Side-chain changes in a minibinder against a response regulatory domain

A binder for this site has to cover exposed nonpolar side chains while accommodating the acidic, basic and polar groups around them. The site is formed by helices and loops of the target, a response regulatory domain-containing protein from the Bacteroidota/Chlorobiota group. All structures and effects described here come from computational prediction, not measurement.

Target sequence: MPTAPHILIVDDEPNIVMSLEFLMRKSGYQVSIARNGTEALEAIDHTAFDVVLLDIMMPDVDGYQVCRHLRQRPDRAATRVVMLSAKSKEADVQKGYDAGADLYLPKPFSTRQLMEKVRELLPLASSS

Starting binder, 86 residues: SEAEARRAQFMKDLALLIKIFKGSVKNFDKQQKEFIKLAKKVAASGGSPEDLEKLINLGAKVLAALAEPNLALELIVDLVADYAAQ

Co-folded model of the target and the binder:
Amino acid sequence: MPTAPHILIVDDEPNIVMSLEFLMRKSGYQVSIARNGTEALEAIDHTAFDVVLLDIMMPDVDGYQVCRHLRQRPDRAATRVVMLSAKSKEADVQKGYDAGADLYLPKPFSTRQLMEKVRELLPLASSS
Amino acid sequence: SEAEARRAQFMKDLALLIKIFKGSVKNFDKQQKEFIKLAKKVAASGGSPEDLEKLINLGAKVLAALAEPNLALELIVDLVADYAAQ
């Protein structure tokens, strides 16, 4: 039986987390939530997620640190990372990719933009 | 009935999204007020390097918070449109 893709949402703002959770669950995905960088590190240590939606600006452990932690784990090489940020300077974007992000999606983004990017990252390369 | 189940789920989802939308508007209002307060302090005195860095970071948070009501509203509109099409 196919298992629903498992998405980790990492953001310290409750309203964005609830919106993203609603969107991902409505799309048929399994959802886990981390409300700060420390919770994200713990979640990544316990579960191999398919996609991580990762906010950068968090006070304790920022999104760059979370992404680097993920990339230091060979058993998480298949996990895809989408960074979400209002910081859109070229240097900020490059720093995200240098940390190992697969995509950088500036805020604001539409539900359509996000869902298109998530679908592209999931292992659904061909119709079945 | 199936129609009653669909209506109940729609009502539940709509109530949740309305709560999210209201919270998003409140968060944006809070964040922009904090930004403006610090911006006024900096405008009055030039600000320390720490104040300038805080202002840049608060600005980024306000920009992020500005997008939250729009995302929640888009979800509401999509939910209603999907339900109405049934």

Two binder helices face the target. On helix 1, D13, L16 and L17 lie against target F22, while I20, G23, S24 and N27 run past target M18, N15 and E13. Helix 2 contributes A67, E68, L71, E74 and L75. Each round alters the baseline, meaning the best design so far, and is compared with it.

Round 1 makes L17Y and I20L on helix 1, and the modelled interface deteriorates sharply. In the baseline, L17 rests on target F22 and I20 on target M18. The variant cannot be placed reliably, so its contacts are unknown. A larger ring or altered branching may fit this nonpolar patch poorly. Neither change is kept.

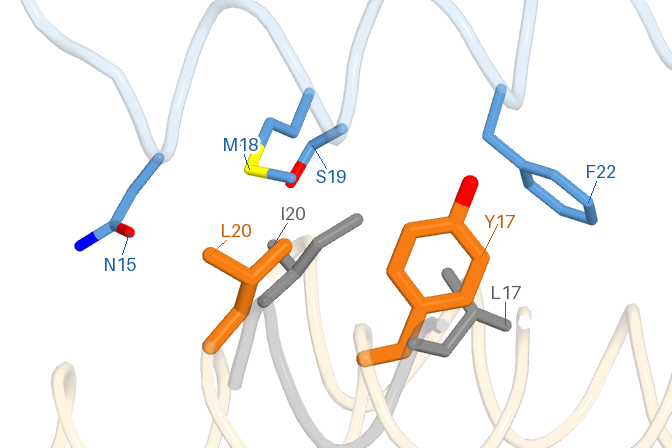
Binder changes L17Y and I20L near target N15, M18, S19 and F22, with old side chains gray, new ones orange and target residues blue. These views use one predicted model apiece and draw its polar contacts as dashes; the text follows the consensus of the predictions, so the two can differ.

In round 2, G23Q and L75A are predicted to diminish binding. Q23 hydrogen-bonds to target N15, as the glycine backbone did. On helix 2, L75 covers target S19, F22, L23 and T111, whereas alanine only grazes the latter two. The lost packing plausibly outweighs the gains, which include a salt bridge from binder D78 to target R112. The baseline stands.

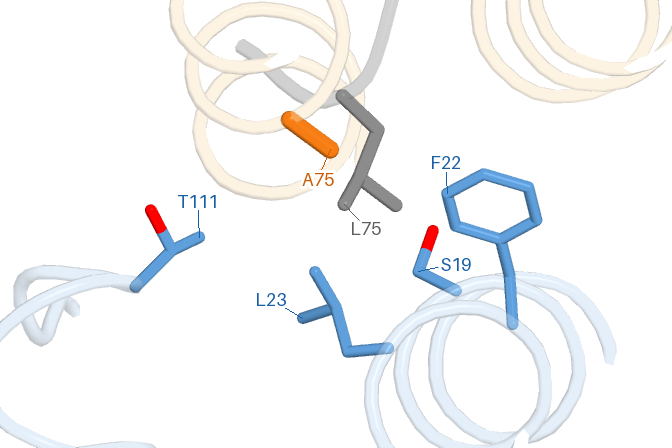
Binder change L75A beside target S19, F22, L23 and T111.

Round 3 combines S24M, E74K and L75M, and the modelled interaction gets weaker. M24 still meets target N15, and M75 retains the leucine's partners except target T111. E74 lies against target S110 and T111, hydrogen-bonding to the threonine's side chain and backbone, but K74 finds no lasting partner. Lysine cannot accept hydrogen bonds as a carboxylate does, which may contribute. All three changes are dropped.

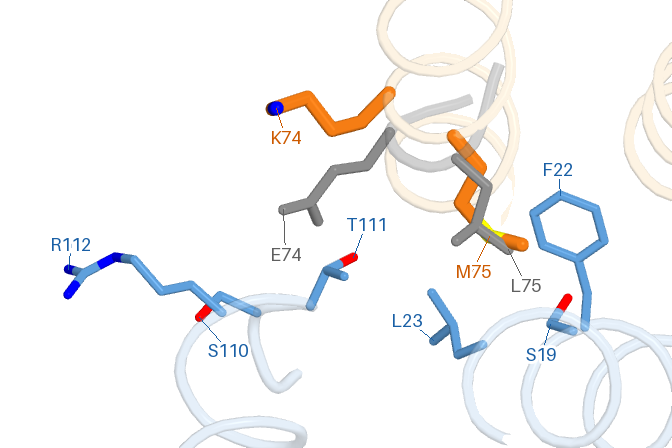
Binder changes L75M and E74K with target S19, F22, L23, S110, T111 and R112.

With L17V and E68F in round 4, the modelled interface is essentially unchanged. Valine still reaches target F22, which binder L79 now touches too. F68 removes an acid from beside target E13, but gives up packing on target I16 and only brushes target P108. Reduced repulsion and lost packing may cancel. The starting design remains the baseline.

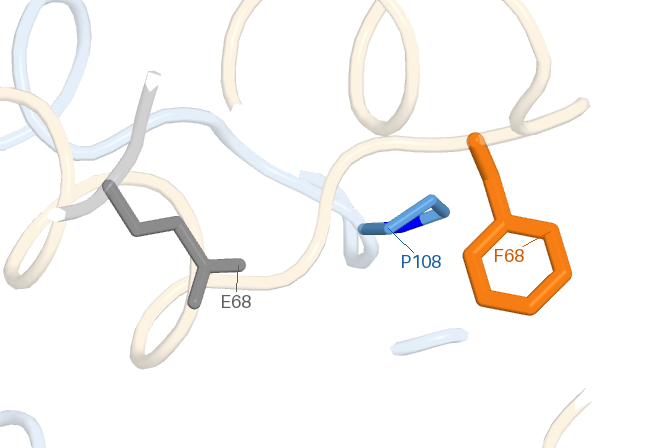
Binder change E68F near target P108, with the old binder superimposed on the new pose.

Round 5 pairs E68L with L71G and is predicted to destabilize the complex severely. Baseline E68 contacts target I16, and L71 contacts target S19 and L20; no dependable arrangement emerges for their replacements. Glycine removes a nonpolar side chain and tends to loosen helices, making it a reasonable suspect, though its effect is not isolated. Both changes are discarded.

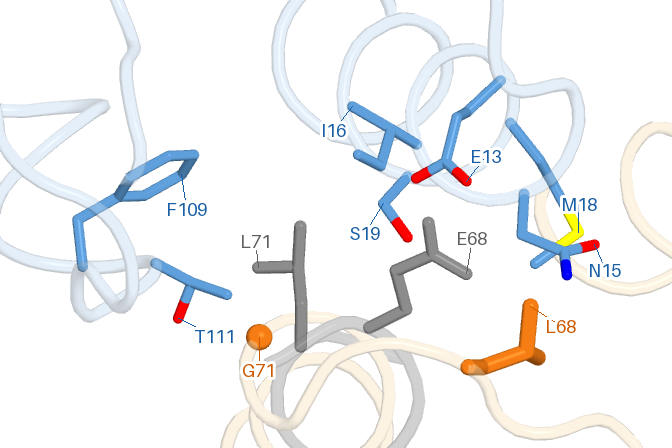
Binder changes L71G and E68L with target E13, N15, I16, M18, S19, F109 and T111.

Round 6 introduces S24Q, N27Y and A60D, and the modelled interface deteriorates. Q24 stays against target N15 and adds a backbone hydrogen bond, while Y27 leans on target E13 without the asparagine's hydrogen bond. D60 loses the alanine's faint contact with target M57 and A86, nonpolar neighbors that probably offer little to a charge. The set is not retained.

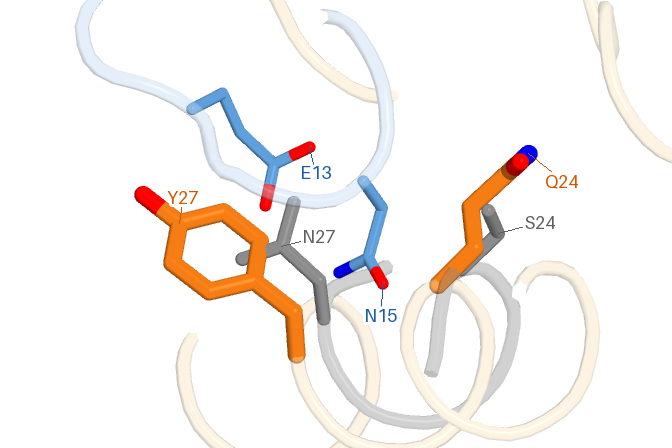
Binder changes S24Q and N27Y beside target E13 and N15.

In round 7, D13Y and S24G make the modelled interaction much weaker. The original residues touch target F22 and N15, respectively, and the variant's position is too uncertain to supply new contacts. Crowding by tyrosine and a more flexible helix 1 are both possible causes. The baseline is kept.

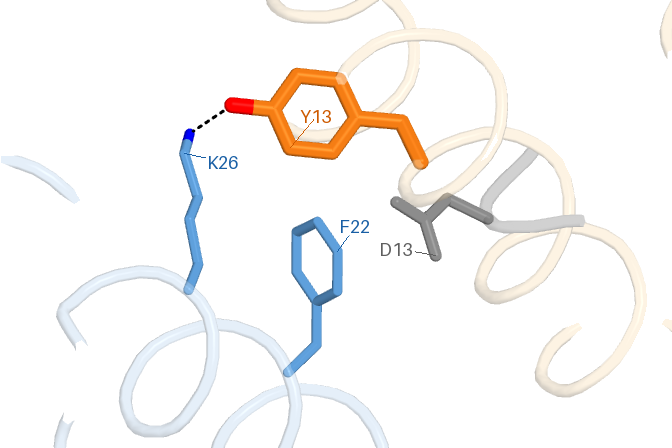
Binder change D13Y near target F22 and K26.

Round 8 brings S24N, A72M and L75A, which are predicted to diminish binding greatly. Alanine again removes the leucine that covers target F22 and L23, methionine adds bulk where A72 skims target S19, and asparagine replaces the serine beside target N15. Without a trustworthy model of the complex, the cause stays open. None is carried forward.

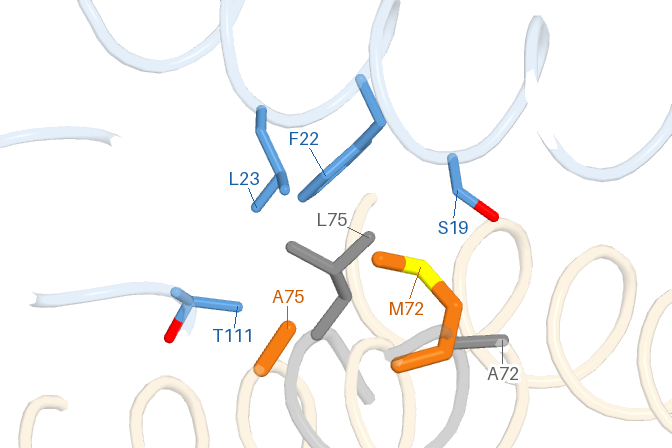
Binder changes L75A and A72M with target S19, F22, L23 and T111.

A60M and L71N, in round 9, are predicted to destabilize the complex. M60 reaches target A86. N71 exchanges the leucine's packing on target S19 and L20 for contact with target S110 and T111 and hydrogen bonds to the backbone of target F109 and T111. Burying an amide strips away its water, and the new bonds may not repay that cost. The baseline stays.

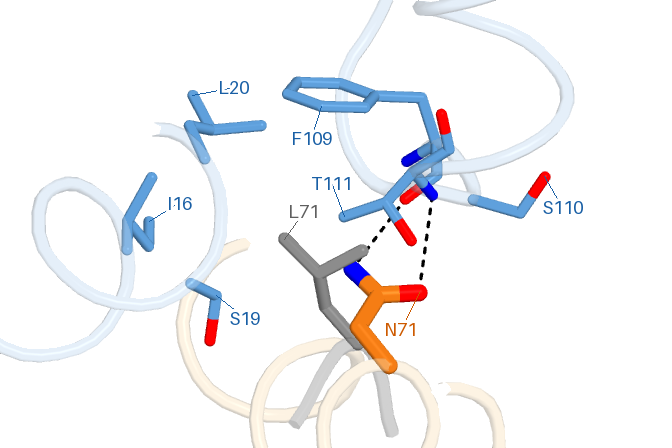
Binder change L71N among target I16, S19, L20, F109, S110 and T111.

Round 10 makes A64S, A67S and L71I, and the modelled interface improves. Where A64 only grazes target A86 and K107, serine hydrogen-bonds to the lysine. S67 keeps the contact with target P108, and I71 rests on target F109 instead of S19 and L20. Adding a polar bond while keeping position 71 hydrophobic may explain the gain. All three changes enter the baseline.

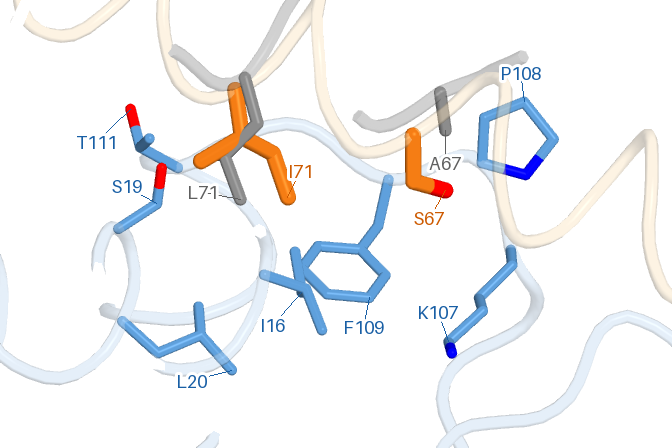
Binder changes L71I and A67S with target I16, S19, L20, K107, P108, F109 and T111.

Round 11 applies I20V and E68D, and the modelled interaction gets far weaker. Each change removes one carbon, from the isoleucine on target M18 and from the glutamate beside target I16 and E13. Shorter side chains might lose their reach, but the variant has no reliable placement, so contacts cannot explain the result. The round 10 design remains the baseline.

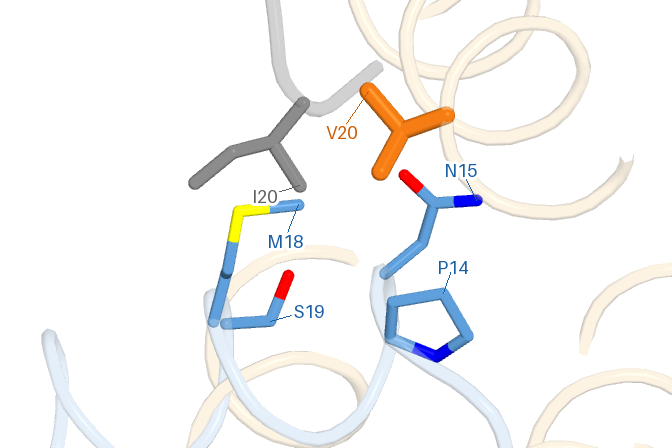
Binder change I20V near target P14, N15, M18 and S19.

In round 12, I56E and S67A are predicted to boost binding. I56 has no persistent partner, whereas E56 forms a salt bridge with target K89, extending the interface along helix 2. The restored A67 still sits on target P108, whose nonpolar ring suits a methyl group. Binder K61 also gains contact with target M57, and binder I20 with target N15. The charge pair is a plausible contributor, though neither change is tested alone. Both are adopted.

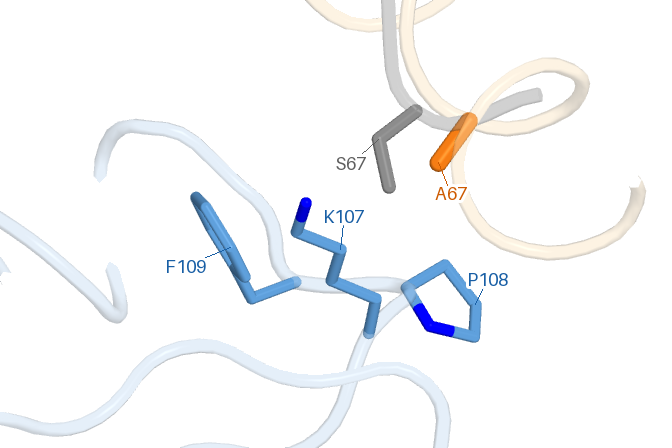
Binder change S67A beside target K107, P108 and F109.

Round 13 tests L17I and D82S, and the modelled interface deteriorates. Isoleucine preserves the contact with target F22, but serine loses the salt bridge that D82 makes with target K26 in the current baseline. That loss may matter, although new bridges from binder D13 to target K26 and binder K61 to target E13 complicate the explanation. Neither change is kept.

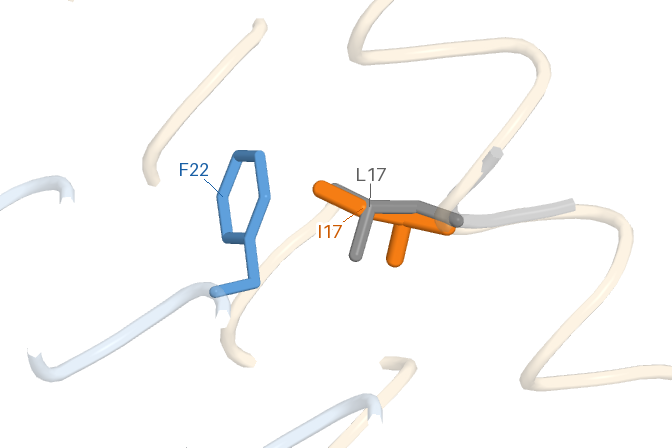
Binder change L17I next to target F22.

With A60H and S64Y, round 14 is predicted to destabilize the complex substantially. H60 touches target K87 as well as M57. Y64 trades the serine's hydrogen bond to target K107 for one to target D11, and presses against target D11, E13, D55 and K107. Meanwhile, binder E56 loses target K89, A67 loses target P108 and I20 loses target N15, suggesting that the larger rings displace the binder. The baseline holds.

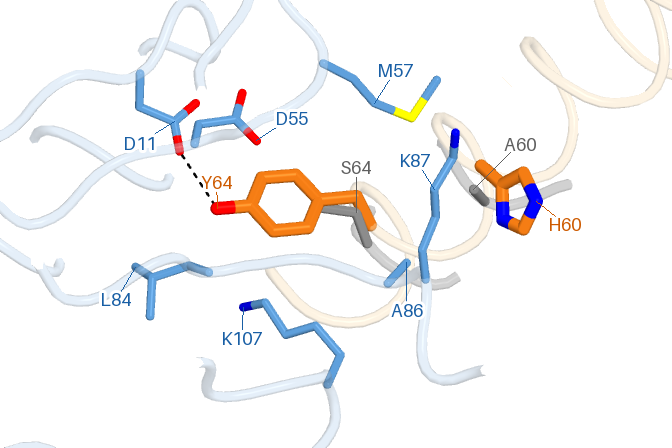
Binder changes S64Y and A60H with target D11, D55, M57, L84, A86, K87 and K107.

Round 15 combines L63F, E68D and L79K, leaving predicted binding about the same. F63 covers target A86 and P108, where leucine only skims A86. D68 remains near target E13 and I16 and gains a salt bridge to target K107. However, K79 loses the leucine's light contact with target F22 and K26, and the bridge from binder D82 to target K26 disappears. Gains and losses may balance, and the set is not adopted.

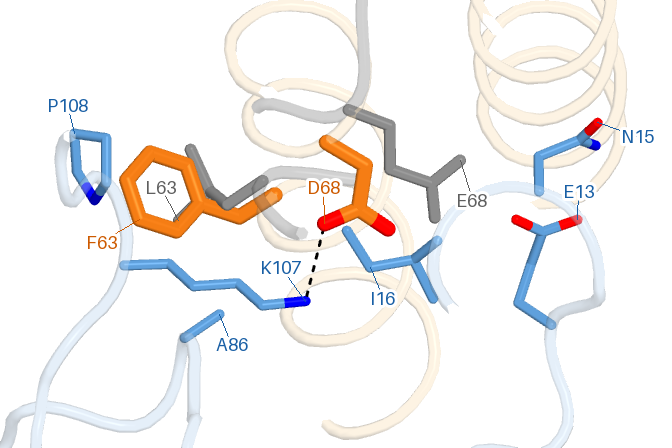
Binder changes E68D and L63F with target E13, N15, I16, A86, K107 and P108.

Round 16 makes D13M, E74N and L75V, and the modelled interface deteriorates markedly. M13 keeps the contact with target F22. N74 hardly reaches target T111 and lacks the glutamate's hydrogen bonds, while V75 retains target F22 and L23 but loses S19 and T111. Shortening these neighbors probably loosens the hold around the threonine, despite a new hydrogen bond from binder Q31 to target E13. All three are dropped.

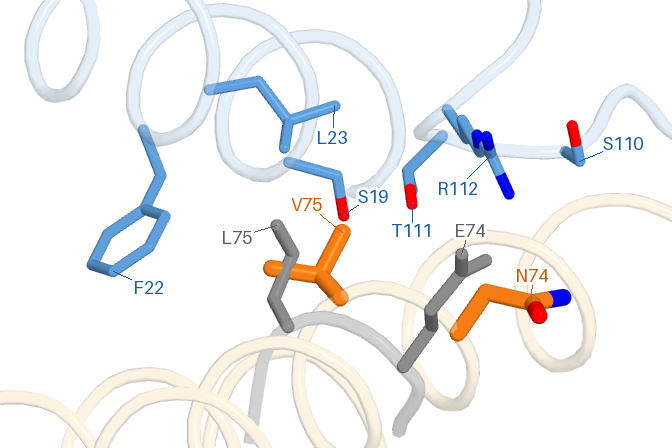
Binder changes L75V and E74N with target S19, F22, L23, S110, T111 and R112.

Round 17 applies I20V and E68D again, and the modelled interaction gets stronger. V20 keeps target N15 and M18 while releasing S19. D68 stays on target I16 and forms a salt bridge with target K107, though it remains close to the like charge of target E13. Binder A67 gains contact with target K107, and binder I71 with target S19 and T111, suggesting that helix 2 settles closer. Both changes join the baseline. The variant differs from that of round 11 only by I56E and S67A, so the opposite outcome may reflect dependence on those residues, or uncertainty in the earlier prediction.

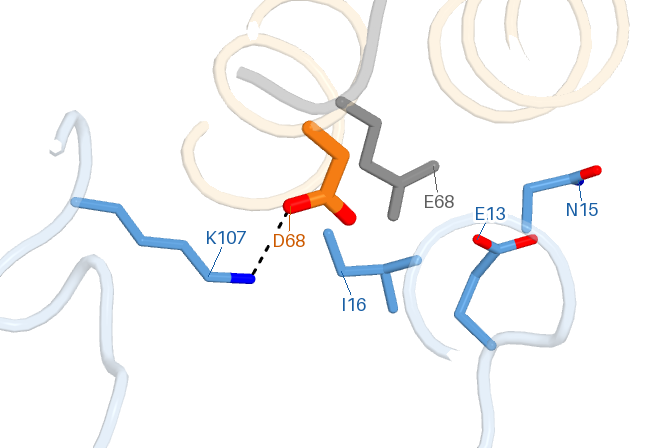
Binder change E68D among target E13, N15, I16 and K107.

In round 18, L16F and K19E leave the modelled interaction at a similar strength. F16 lies on target M18 and F22, where leucine now only brushes F22, and position 19 stays marginal to target N15 with either charge. Binder N27 gains a hydrogen bond to target E13, while binder I71 loses target S19. The added aromatic contact brings no evident net benefit, and the baseline is retained.

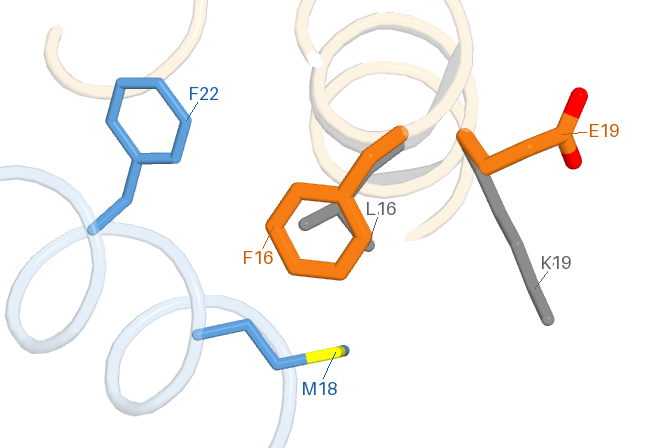
Binder changes L16F and K19E near target M18 and F22.

Round 19 pairs I71L with E74K and is predicted to diminish binding sharply. L71 keeps target I16, S19 and T111 but exchanges target F109 for L20. K74 touches target T111 without hydrogen-bonding to it, binder L75 loses that threonine, and binder D82 loses its bridge to target K26. As in rounds 3 and 16, the missing carboxylate is a likely contributor. Neither change is carried forward.

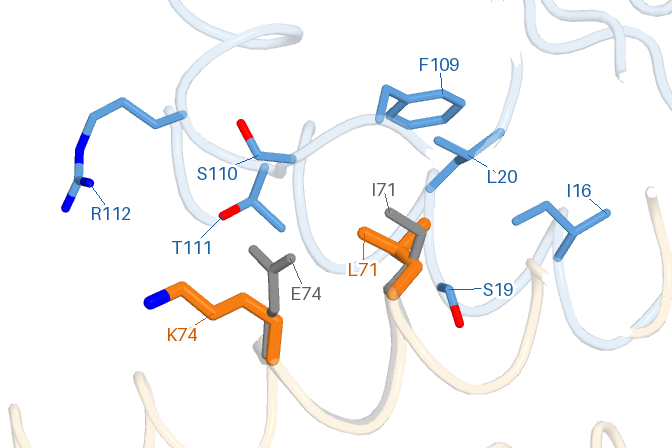
Binder changes I71L and E74K with target I16, S19, L20, F109, S110, T111 and R112.

The best design overall is that of round 17. It carries I20V, I56E, A64S, E68D and L71I, with position 67 back at alanine. Its interface is modelled with confidence and is greatly improved over the start.

Final binder: SEAEARRAQFMKDLALLIKVFKGSVKNFDKQQKEFIKLAKKVAASGGSPEDLEKLENLGAKVLSALADPNIALELIVDLVADYAAQ

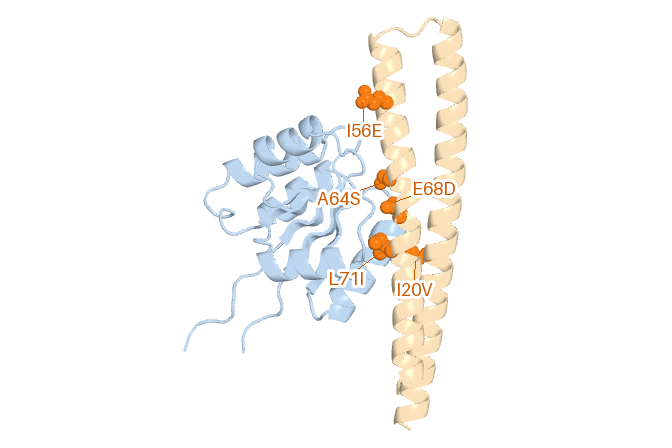
The whole final complex, with the target pale blue, the binder pale orange and side chains that differ from the start as orange spheres.

Against this target, the predictions favor a hydrophobic center on helix 2, with I71 against target I16 and F109 and L75 across target F22 and L23. Beside it they favor E74, whose carboxylate accepts hydrogen bonds from target T111. On helix 1, moderate aliphatic side chains at positions 17 and 20 cover target F22 and M18, and the G23 backbone bonds to target N15. Around this center, the target's lysines are best met by acidic or small polar residues: binder E56 for K89, S64 and D68 for K107, and D82 for K26. Alanines at binder positions 60 and 67 fit close to the target's loops.

Because every round alters several residues, these preferences are inferred from combinations, and the value of V20 with D68 appears to depend on the surrounding sequence. The predictions disfavor designs that replace E74, shorten L75, put glycine or asparagine at position 71, or crowd positions 60 and 64 with rings, even where the replacements make new contacts of their own.